# A nanobody against a Paenibacillus HAD family hydrolase: stepwise mutation notes

The target was a HAD family hydrolase from Paenibacillus, and the sequence used may be a single domain of it. The binder was a nanobody, a single antibody domain of 118 residues. Both are numbered sequentially along the chain shown, not by an antibody scheme.

Target sequence: MSGKQRQRRYEGIIFDMDNTLIGSRIEFGRMKFEVHKLLCKHRILETGSEPGSHTTVTLIDSIRGHERFTQEVEFAVWQRIADIEEEGMVGARLEEGVLELLERLKGRIMLTVLTNNAGKAAQKALQETGIEPFFSEIVSRDGLRALKPAPDGVAAILNRYPETSPSSWLSVGDSWTDGLAAQTAGVPFVAYGGNPAVMTTRGVKPLAYIQDIRELLYLLEM

Starting nanobody: QVQLVESGGGLVQPGGSLRLSCVDSRSIVSKSDNNWYRQAPGKERELVAALLKSGLALYADSVKGRFTISRDNAKNTVYLQMRDLKPEDTAVYYCNLKEGVLDENGPWGQGTQVTVSS

Predicted starting complex, target first:
């Protein structure tokens, strides 16, 4: 018997939560509308302006330096976002194959979560679907200065495993924001679903587009 | 009970090409993820290409751009087209069919030898 095990190419995985691990009903369009409305109410944005192609996060970032964007206003904005996130998690279910994948990987590779959701909403969703115990790190927006597509959350996870290189990690998510955050931090990205044209337009170049989360097992074996 | 027959190997010079075939007597090629592994002397068997039921093709970095996996469902056959062969590609090549991603590795064919040497 050789006693030798096959050398692993990847040491850790960073999973997005929404529409990657957990199918959620978060109304992102309503979220952006409600945030825009609050910013108009506080005279940070002009009534009748358009949020355009912004995500909610990029919209907030675009006005972060505004003098009327006080600590109190920012708190109200993030509280409204958290309320909408919690509403969207009611009845949330695992994406197909997630439990089978996580059970297969448990104890063999570091499993982590990075989400733009509030920590309380993320914790509740992961607990209610039964998958929280699989993850050694769960990074939510609560501890970050900048959210995806910024690389800050990916970097926060990598900093907890300084012996590893970014290229020995794999990021998995459904959105260009996951991909850009990962790429900027030097972490290879696998798209779970998503639109290739949107990825290309945003400068995201996934290693693969998978349709079933369990297909990661082939990439991990290679 | 399970019959996978690999063929198409041989001796080639560096830069050469070979096309491997794997014929499955169970007629499950269309229902399976189709995989090619290789095993060099003194090394562990490694996955080099996979063609999933969905049609997604995956390749190990060491062969990406040089190898192409395909299948012909009517003939119950999986192919591995190998181009720009290198000495490090020398190995016995095995096909493997899995009906589910989580199924155990196997059944294995007998393999076909590929030798790349000047």
């Amino acid at each position: 018997m050789s006693g030798k095990q096959r050398q692993r190419r990847y040491e850790g995985i960073i999973f997005d939560m929404d529409n990657t691990l957990i199918g959620s009903r978060i109304e992102f369009g309503r979220m952006k509308f409600e945030v825009h409305k609050l910013l108009c109410k506080h005279r940070i944005l002009e009534t009748g302006s358009e949020p355009g192609s912004h995500t909610t996060v990029t919209l907030i970032d675009s006005i972060r330096g505004h003098e009327r964007f006080t600590q109190e206003v920012e708190f109200a904005v993030w509280q409204r976002i958290a309320d909408i996130e919690e509403e969207g998690m009611v009845g949330a279910r695992l994406e197909e194959g997630v439990l089978e994948l996580l059970e297969r990987l448990k104890g063999r590779i570091m499993l982590t979560v990075l989400t733009n959701n509030a920590g309380k909403a993320a914790q509740k969703a992961l607990q209610e679907t039964g998958i929280e115990p699989f993850f050694s790190e769960i990074v939510s927006r609560d501890g970050l200065r900048a959210l995806k597509p910024a690389p800050d959350g990916v970097a926060a996870i990598l900093n907890r495993y300084p012996e590893t290189s970014p290229s020995s990690w794999l990021s998995v998510g459904d959105s260009w924001t996951d991909g850009l955050a990962a790429q900027t931090a030097g972490v290879p990205f696998v798209a779970y679903g998503g639109n290739p044209a949107v990825m290309t337009t945003r400068g995201v170049k996934p290693l693969a587009y998978i349709q079933d989360i369990r297909e990661l097992l082939y990439l991990l074996e290679m | 009970q399970v019959q996978l027959v690999e063929s198409g190997g041989g001796l080639v010079q560096p830069g050469g090409s070979l096309r491997l075939s794997c014929v499955d007597s169970r007629s499950i090629v269309s229902k399976s993820d189709n995989n090619w592994y290789r095993q060099a002397p003194g090394k562990e068997r490694e996955l080099v290409a996979a063609l999933l039921k969905s049609g997604l093709a995956l390749y190990a970095d060491s062969v990406k751009g040089r190898f192409t996996i395909s299948r012909d469902n009517a003939k119950n056959t999986v192919y591995l087209q190998m181009r720009d062969l290198k000495p490090e590609d020398t190995a016995v090549y095995y096909c493997n069919l899995k009906e589910g991603v989580l199924d155990e590795n196997g059944p294995w064919g007998q393999g076909t030898q590929v030798t790349v040497s000047s």

## The site

The nanobody was modelled against a patch near the target's C-terminal end. The patch combines a strand (Ala208, Tyr209, Ile210), a helix carrying Glu215, Tyr218, Leu219 and Glu221, and nearby loops, with Glu100 and Arg104 on a neighboring helix. It mixes greasy and aromatic surface with charged groups of both signs.

In the starting design, the binder's CDR1 and CDR2 lay largely over the target's Tyr218, CDR3 reached toward Glu100 and Arg214, and framework residue Asp61 formed a salt bridge with the target's Arg9.

Structures and outcomes alike are computed, not measured: each mutation was judged by comparing the interface scores a structure prediction model gave with and without it. The starting design served as the first current lead.

## Step 1: K53L

Lys53, in the binder's CDR2, was changed to leucine. The lysine had no steady contact with the target. Our calculations indicated that K53L strongly disfavored complex formation with the target, so the current lead stayed as it was. The model did not place the new leucine reliably, and since the lysine touched nothing consistently, the contacts do not explain the size of the loss.

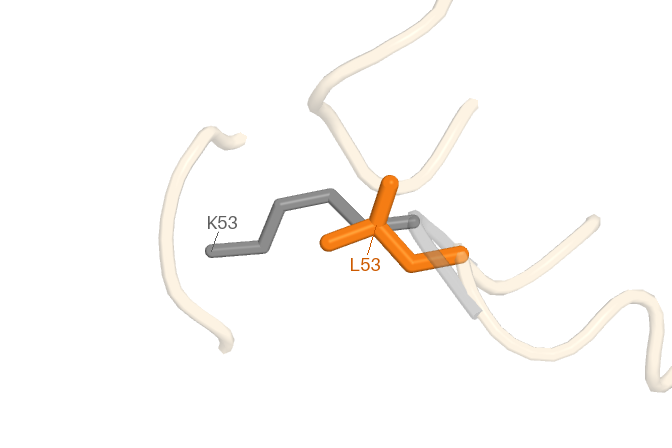
Close-up of K53L, old side chain gray and new one orange; target residues are blue in these views, but none is close enough to be drawn here. Each close-up shows one of several predicted models, with close polar atoms joined by dashes; some don't hold up in repeat predictions, and the text doesn't count them.

## Step 2: D33L+L102F

Two binder loops changed together. In CDR1, Asp33 hydrogen-bonded to the target's Tyr218 and packed against it; in CDR3, Leu102 packed on the target's Glu100. In our computational screen, D33L+L102F was predicted to weaken binding, and neither mutation was kept. Neither new side chain had a trustworthy position. Leucine cannot make a side-chain hydrogen bond as aspartate can, which may have contributed, but the pair does not separate the two effects.

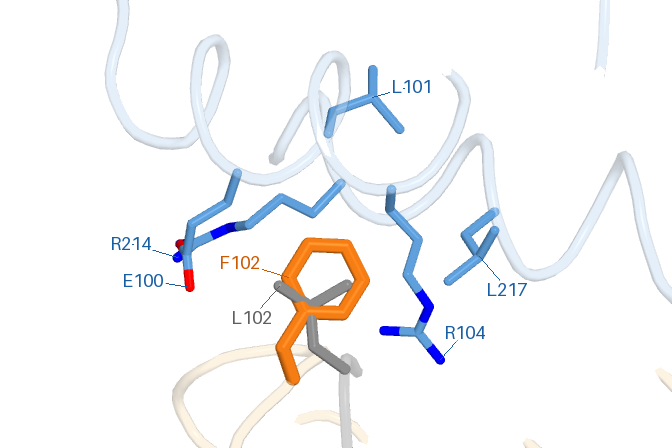
Close-up of L102F, with the target's Glu100, Leu101, Arg104, Arg214 and Leu217.

## Step 3: L58V

Leu58, in CDR2, packed on the target's Leu219 and Met222, a greasy contact at the patch's edge. Valine keeps the greasy character but is smaller and branches closer to the backbone. Predicted binding by the L58V variant trailed that of the current lead by a wide margin, and leucine was retained. No clear placement emerged for the valine. Its different shape may have filled the space beside Leu219 and Met222 less well.

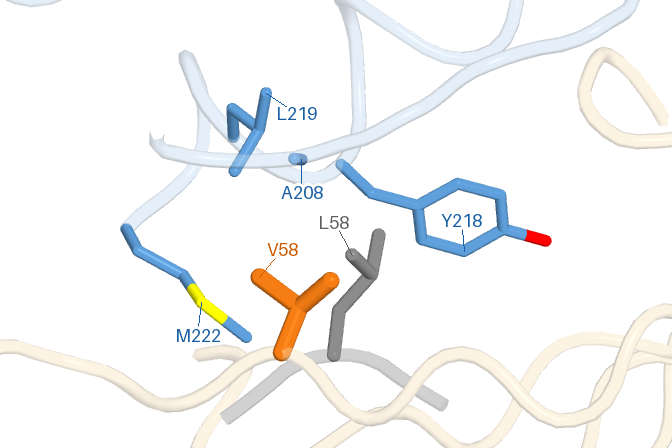
Close-up of L58V, with the target's Ala208, Tyr218, Leu219 and Met222.

## Step 4: V101M

Val101, in CDR3, packed on the target's Arg214, Leu217 and Tyr218. It was replaced by the longer, more flexible methionine. Relative to the current lead, V101M did not appreciably alter the modelled association with the target, and it was not carried forward. Met101 kept Arg214 and Tyr218, gave up Leu217, and picked up Asp212 and Glu215. The exchange of contacts may roughly have balanced out.

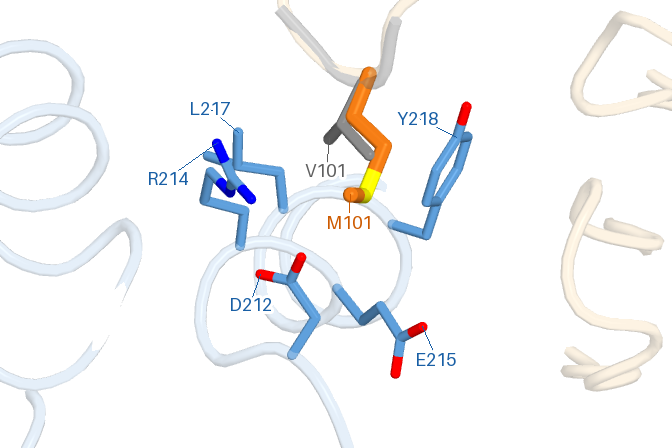
Close-up of V101M, with the target's Asp212, Arg214, Glu215, Leu217 and Tyr218.

## Step 5: Y59D+K98Y

Both binder residues sat at the margins of the interface: Tyr59, in CDR2, grazed the target's Met222, and Lys98, in CDR3, grazed Tyr218. It is Y59D+K98Y whose predicted consequences for binding are reported here: binding worsened greatly, and the lead was unchanged. Neither replacement could be located with confidence. A charged aspartate is a poor match for greasy Met222, a possible factor, though the loss cannot be assigned to either mutation.

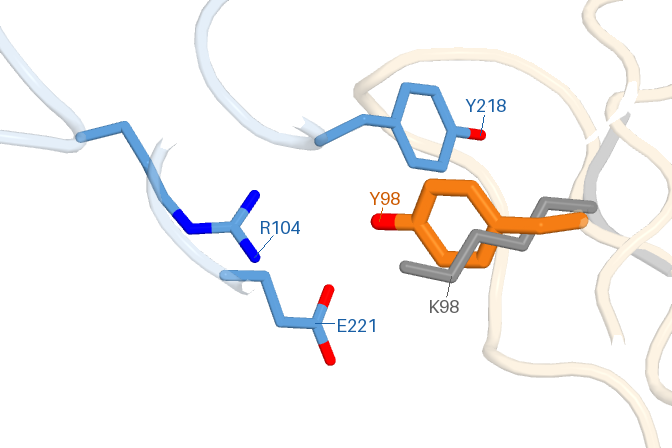
Close-up of K98Y, the variant laid onto the earlier design's pose, with the target's Arg104, Tyr218 and Glu221.

## Step 6: L58I+L102R

This step returned to Leu58, against the target's Leu219 and Met222, and to Leu102, against Glu100. L58I+L102R vs. the current lead (predicted binding): a large advantage to the current lead, which therefore stood. The contacts of both new side chains were left unresolved. Arginine could in principle pair with the acidic Glu100, yet any such benefit did not rescue the double mutant. Isoleucine, like valine, branches next to the backbone, so shape at position 58 may again have mattered.

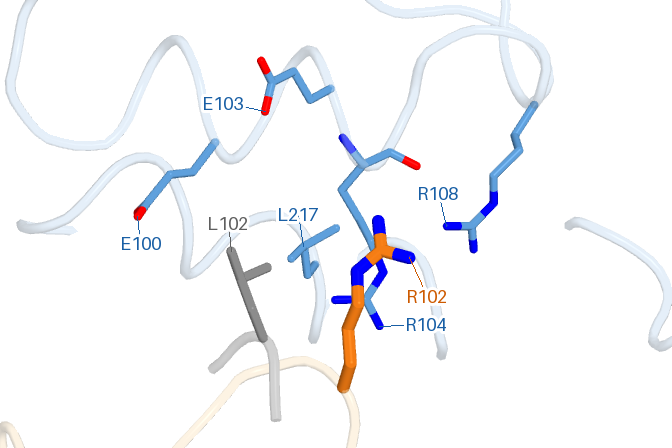
Close-up of L102R, the variant laid onto the earlier design's pose, with the target's Glu100, Glu103, Arg104, Arg108 and Leu217.

## Step 7: D33Y+L102E

Asp33, bonded to and packed on the target's Tyr218, became tyrosine, while Leu102, packed on Glu100, became glutamate. Our calculations indicated that D33Y+L102E disfavored complex formation with the target, and the pair was dropped. Here the new contacts were visible. Tyr33 hydrogen-bonded to the target's Glu215 and packed on Glu215 and Tyr218. The binder's Asn35 gained a hydrogen bond to Tyr218, while its Tyr37 stopped packing on Glu221. Glu102 still packed on Glu100, but two negative charges now sat close together, a likely source of repulsion.

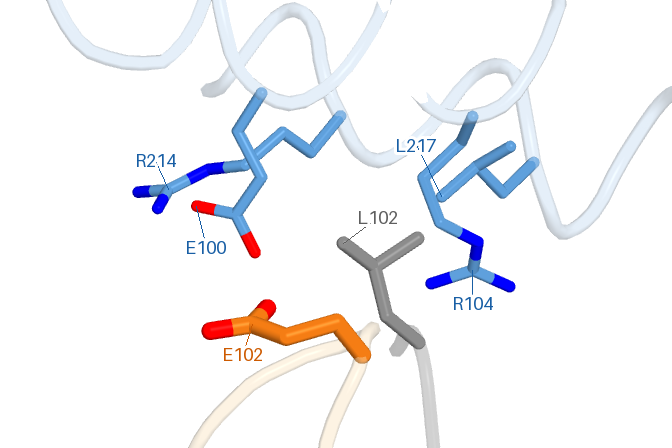
Close-up of L102E, with the target's Glu100, Arg104, Arg214 and Leu217.

## Step 8: A50D+Y59N

Ala50, in CDR2, packed its small side chain on the target's Tyr218; Tyr59 only brushed Met222. In our computational screen, A50D+Y59N was predicted to weaken binding severely, and the lead held its place. Neither new residue settled into a dependable position. Aspartate is larger than alanine and charged, which may suit the close contact with Tyr218 poorly, but the pairing leaves each mutation's share unknown.

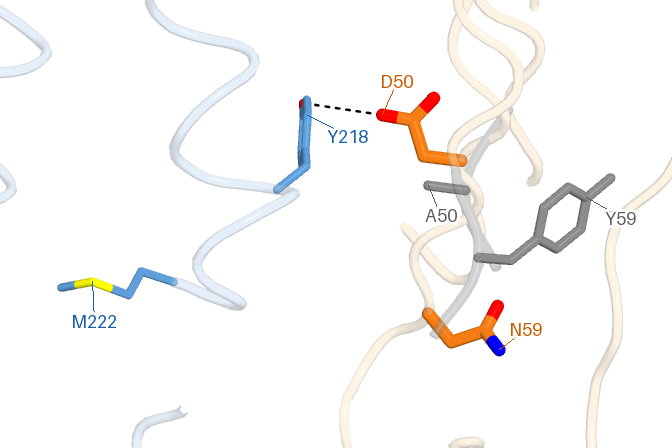
Close-up of A50D and Y59N, with the target's Tyr218 and Met222.

## Step 9: N35A+L56P

Asn35, in CDR1, lightly touched the target's Tyr218, and Leu56, in CDR2, lightly touched Tyr209 and Ile210. Predicted binding by the N35A+L56P variant fell far short of that of the current lead, so both original residues remained. The modelled contacts of the replacements were too uncertain to read. Proline is rigid and may have disturbed the CDR2 loop, although the loss of asparagine's polar group could also have played a part.

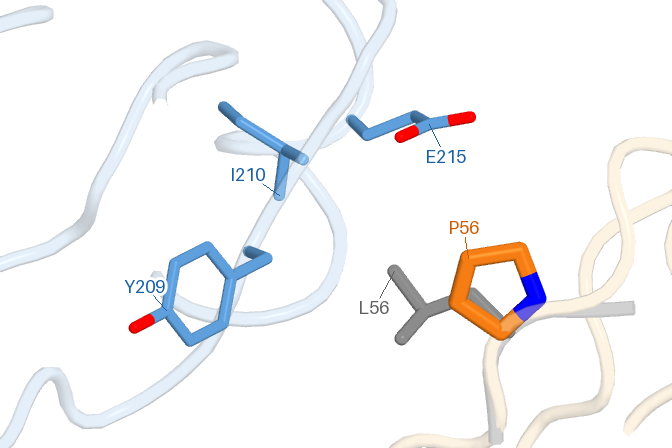
Close-up of L56P, the variant laid onto the earlier design's pose, with the target's Tyr209, Ile210 and Glu215.

## Step 10: L102T

Leu102 was changed by itself, from a greasy side chain packed on the target's Glu100 to the smaller, more polar threonine. Relative to the current lead, L102T greatly weakened the predicted association with the target, and Leu102 was kept. Threonine's position was not resolved. With no second mutation involved, the loss belongs to this substitution; reduced greasy bulk is a plausible reason.

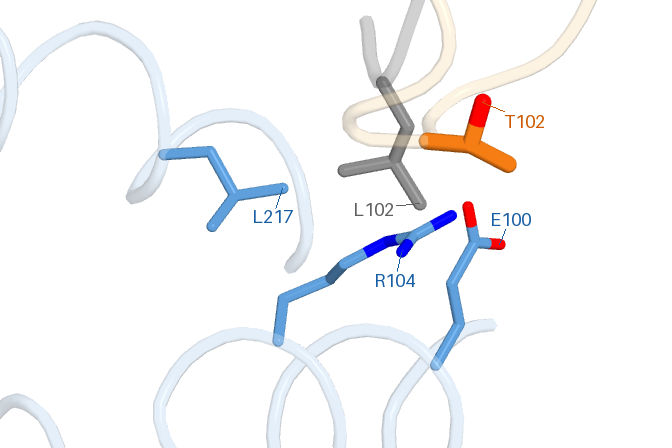
Close-up of L102T, with the target's Glu100, Arg104 and Leu217.

## Step 11: Y59F+L102S

Tyr59, grazing the target's Met222, lost only its hydroxyl in becoming phenylalanine, while Leu102, packed on Glu100, became the small, polar serine. It is Y59F+L102S whose predicted consequences for binding are reported here: binding worsened greatly, and the lead did not change. No firm contacts could be assigned to either residue. Serine, like threonine, lacks leucine's greasy bulk, which may account for part of the loss; the effect of Y59F remains hidden.

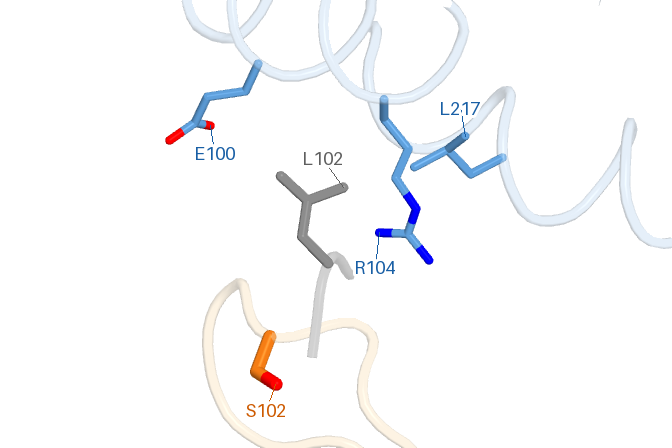
Close-up of L102S, the variant laid onto the earlier design's pose, with the target's Glu100, Arg104 and Leu217.

## Step 12: D33G

Asp33, with its hydrogen bond to and packing on the target's Tyr218, was replaced by glycine alone. D33G vs. the current lead (predicted binding): a large advantage to the current lead, which kept its aspartate. The model offered no reliable view of the altered site. Glycine has no side chain with which to bond or pack, so losing both interactions is the simplest explanation.

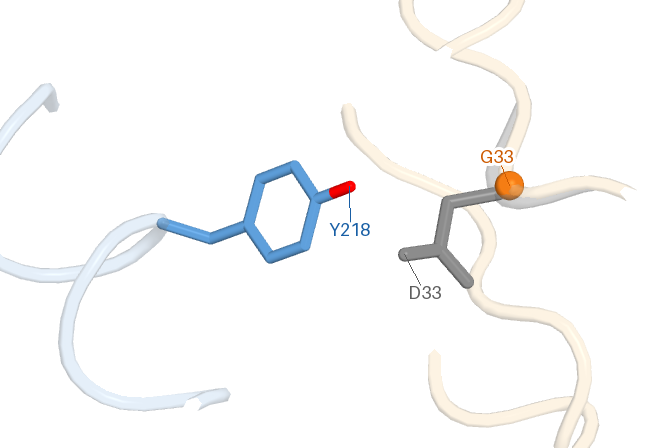
Close-up of D33G, the variant laid onto the earlier design's pose, with the target's Tyr218.

## Step 13: L52F+L102Y

Leu52, in CDR2, packed on the target's Glu215 and Tyr218, and Leu102 packed on Glu100. Both became aromatic. Our calculations indicated that L52F+L102Y strongly disfavored complex formation with the target, and neither was adopted. The new rings had no well-defined positions. Both are bulkier than leucine and may have fitted poorly, but the responsibility cannot be divided.

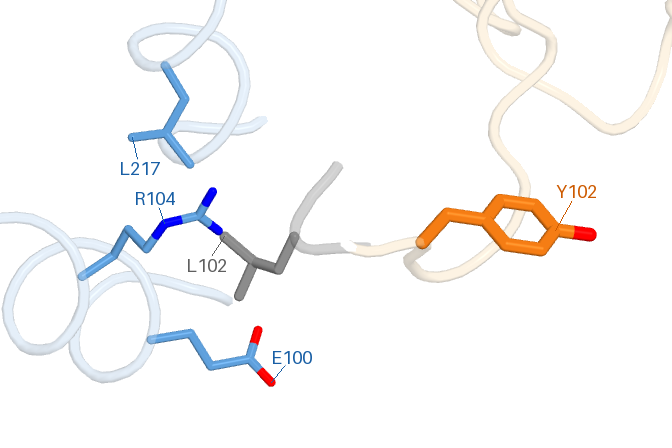
Close-up of L102Y, the variant laid onto the earlier design's pose, with the target's Glu100, Arg104 and Leu217.

## Step 14: D33Y

Asp33, bonded to and packed on the target's Tyr218, was changed to tyrosine with Leu102 left intact. In our computational screen, D33Y was predicted to strengthen binding, and it became the current lead. Tyr33 hydrogen-bonded to the target's Glu215 and packed on Glu215 and Tyr218. The binder's Asn35 gained a hydrogen bond to Tyr218, whereas Tyr37 and Leu47 lost their contacts with Glu221. Tyrosine's combination of aromatic surface and a polar hydroxyl probably suits this spot. Comparison with step 7 also isolates L102E as harmful beside Tyr33.

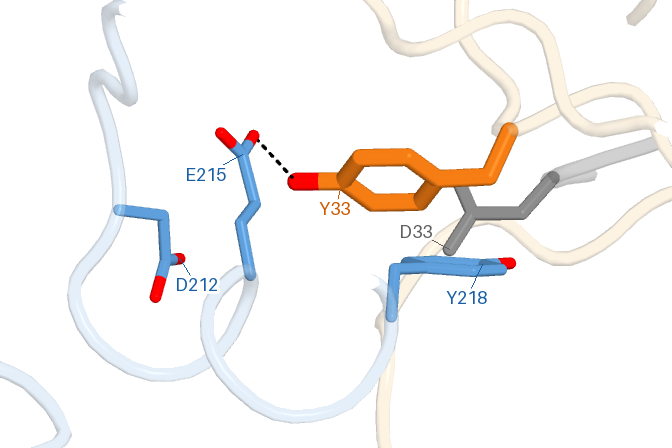
Close-up of D33Y, with the target's Asp212, Glu215 and Tyr218.

## Step 15: S54Q+L56V

With Tyr33 in place, two CDR2 residues changed: Ser54, which skimmed the target's Gln211, and Leu56, which skimmed Ala208 and Tyr209. Predicted binding by the S54Q+L56V variant surpassed that of the current lead, and both mutations were carried forward. Gln54 now packed on Gln211, while Val56 touched Tyr209 only lightly. The binder's Tyr37 regained its hydrogen bond to Glu221, and Leu47 packed there again. Glutamine's longer side chain may have helped, but the pair was not separated.

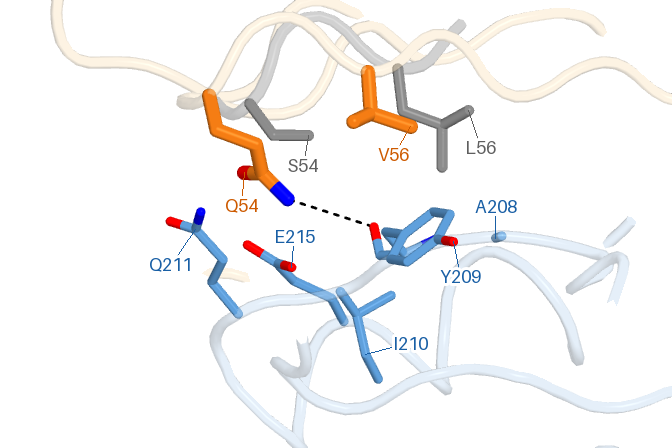
Close-up of S54Q and L56V, with the target's Ala208, Tyr209, Ile210, Gln211 and Glu215.

## The final design

The overall best design carried D33Y+S54Q+L56V. It was predicted to bind far better than the starting nanobody, with moderate confidence in its modelled interface.

Final nanobody: QVQLVESGGGLVQPGGSLRLSCVDSRSIVSKSYNNWYRQAPGKERELVAALLKQGVALYADSVKGRFTISRDNAKNTVYLQMRDLKPEDTAVYYCNLKEGVLDENGPWGQGTQVTVSS

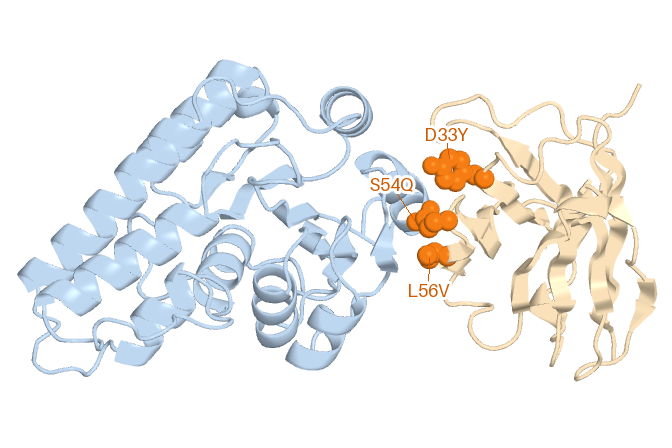
The whole final complex, target pale blue and binder pale orange, with the side chains that differ from the start shown as orange spheres.

## What this target wants from a binder

The predictions favor a binder centered on the target's Tyr218 and Glu215. At position 33, they favor tyrosine, which can both pack and hydrogen-bond; glycine lost heavily, and leucine lost in a pair. Position 102 favors leucine near Glu100 and Leu217. Threonine alone was costly, glutamate was harmful beside Tyr33, and every other replacement lost in company with another mutation.

Position 58 favors leucine against Leu219 and Met222: valine lost alone, and isoleucine in a pair. Small Ala50 and greasy Leu52 are best kept, though their replacements were tested only in pairs. Position 101 seems more forgiving, accepting valine or methionine. Glutamine at 54 with valine at 56 looks favorable as a combination, while proline at 56 is suspect. Lys53 is worth keeping even though its contacts do not show why.

Around this core, the modelled framework contacts favor Tyr37 and Leu47 near Glu221, and acidic Glu44 and Asp61 facing the target's Arg6 and Arg9, although none of these four was tested by mutation. The main things to avoid are added negative charge beside Glu100, lost bulk at positions 33 and 102, and reshaped greasy contacts at position 58.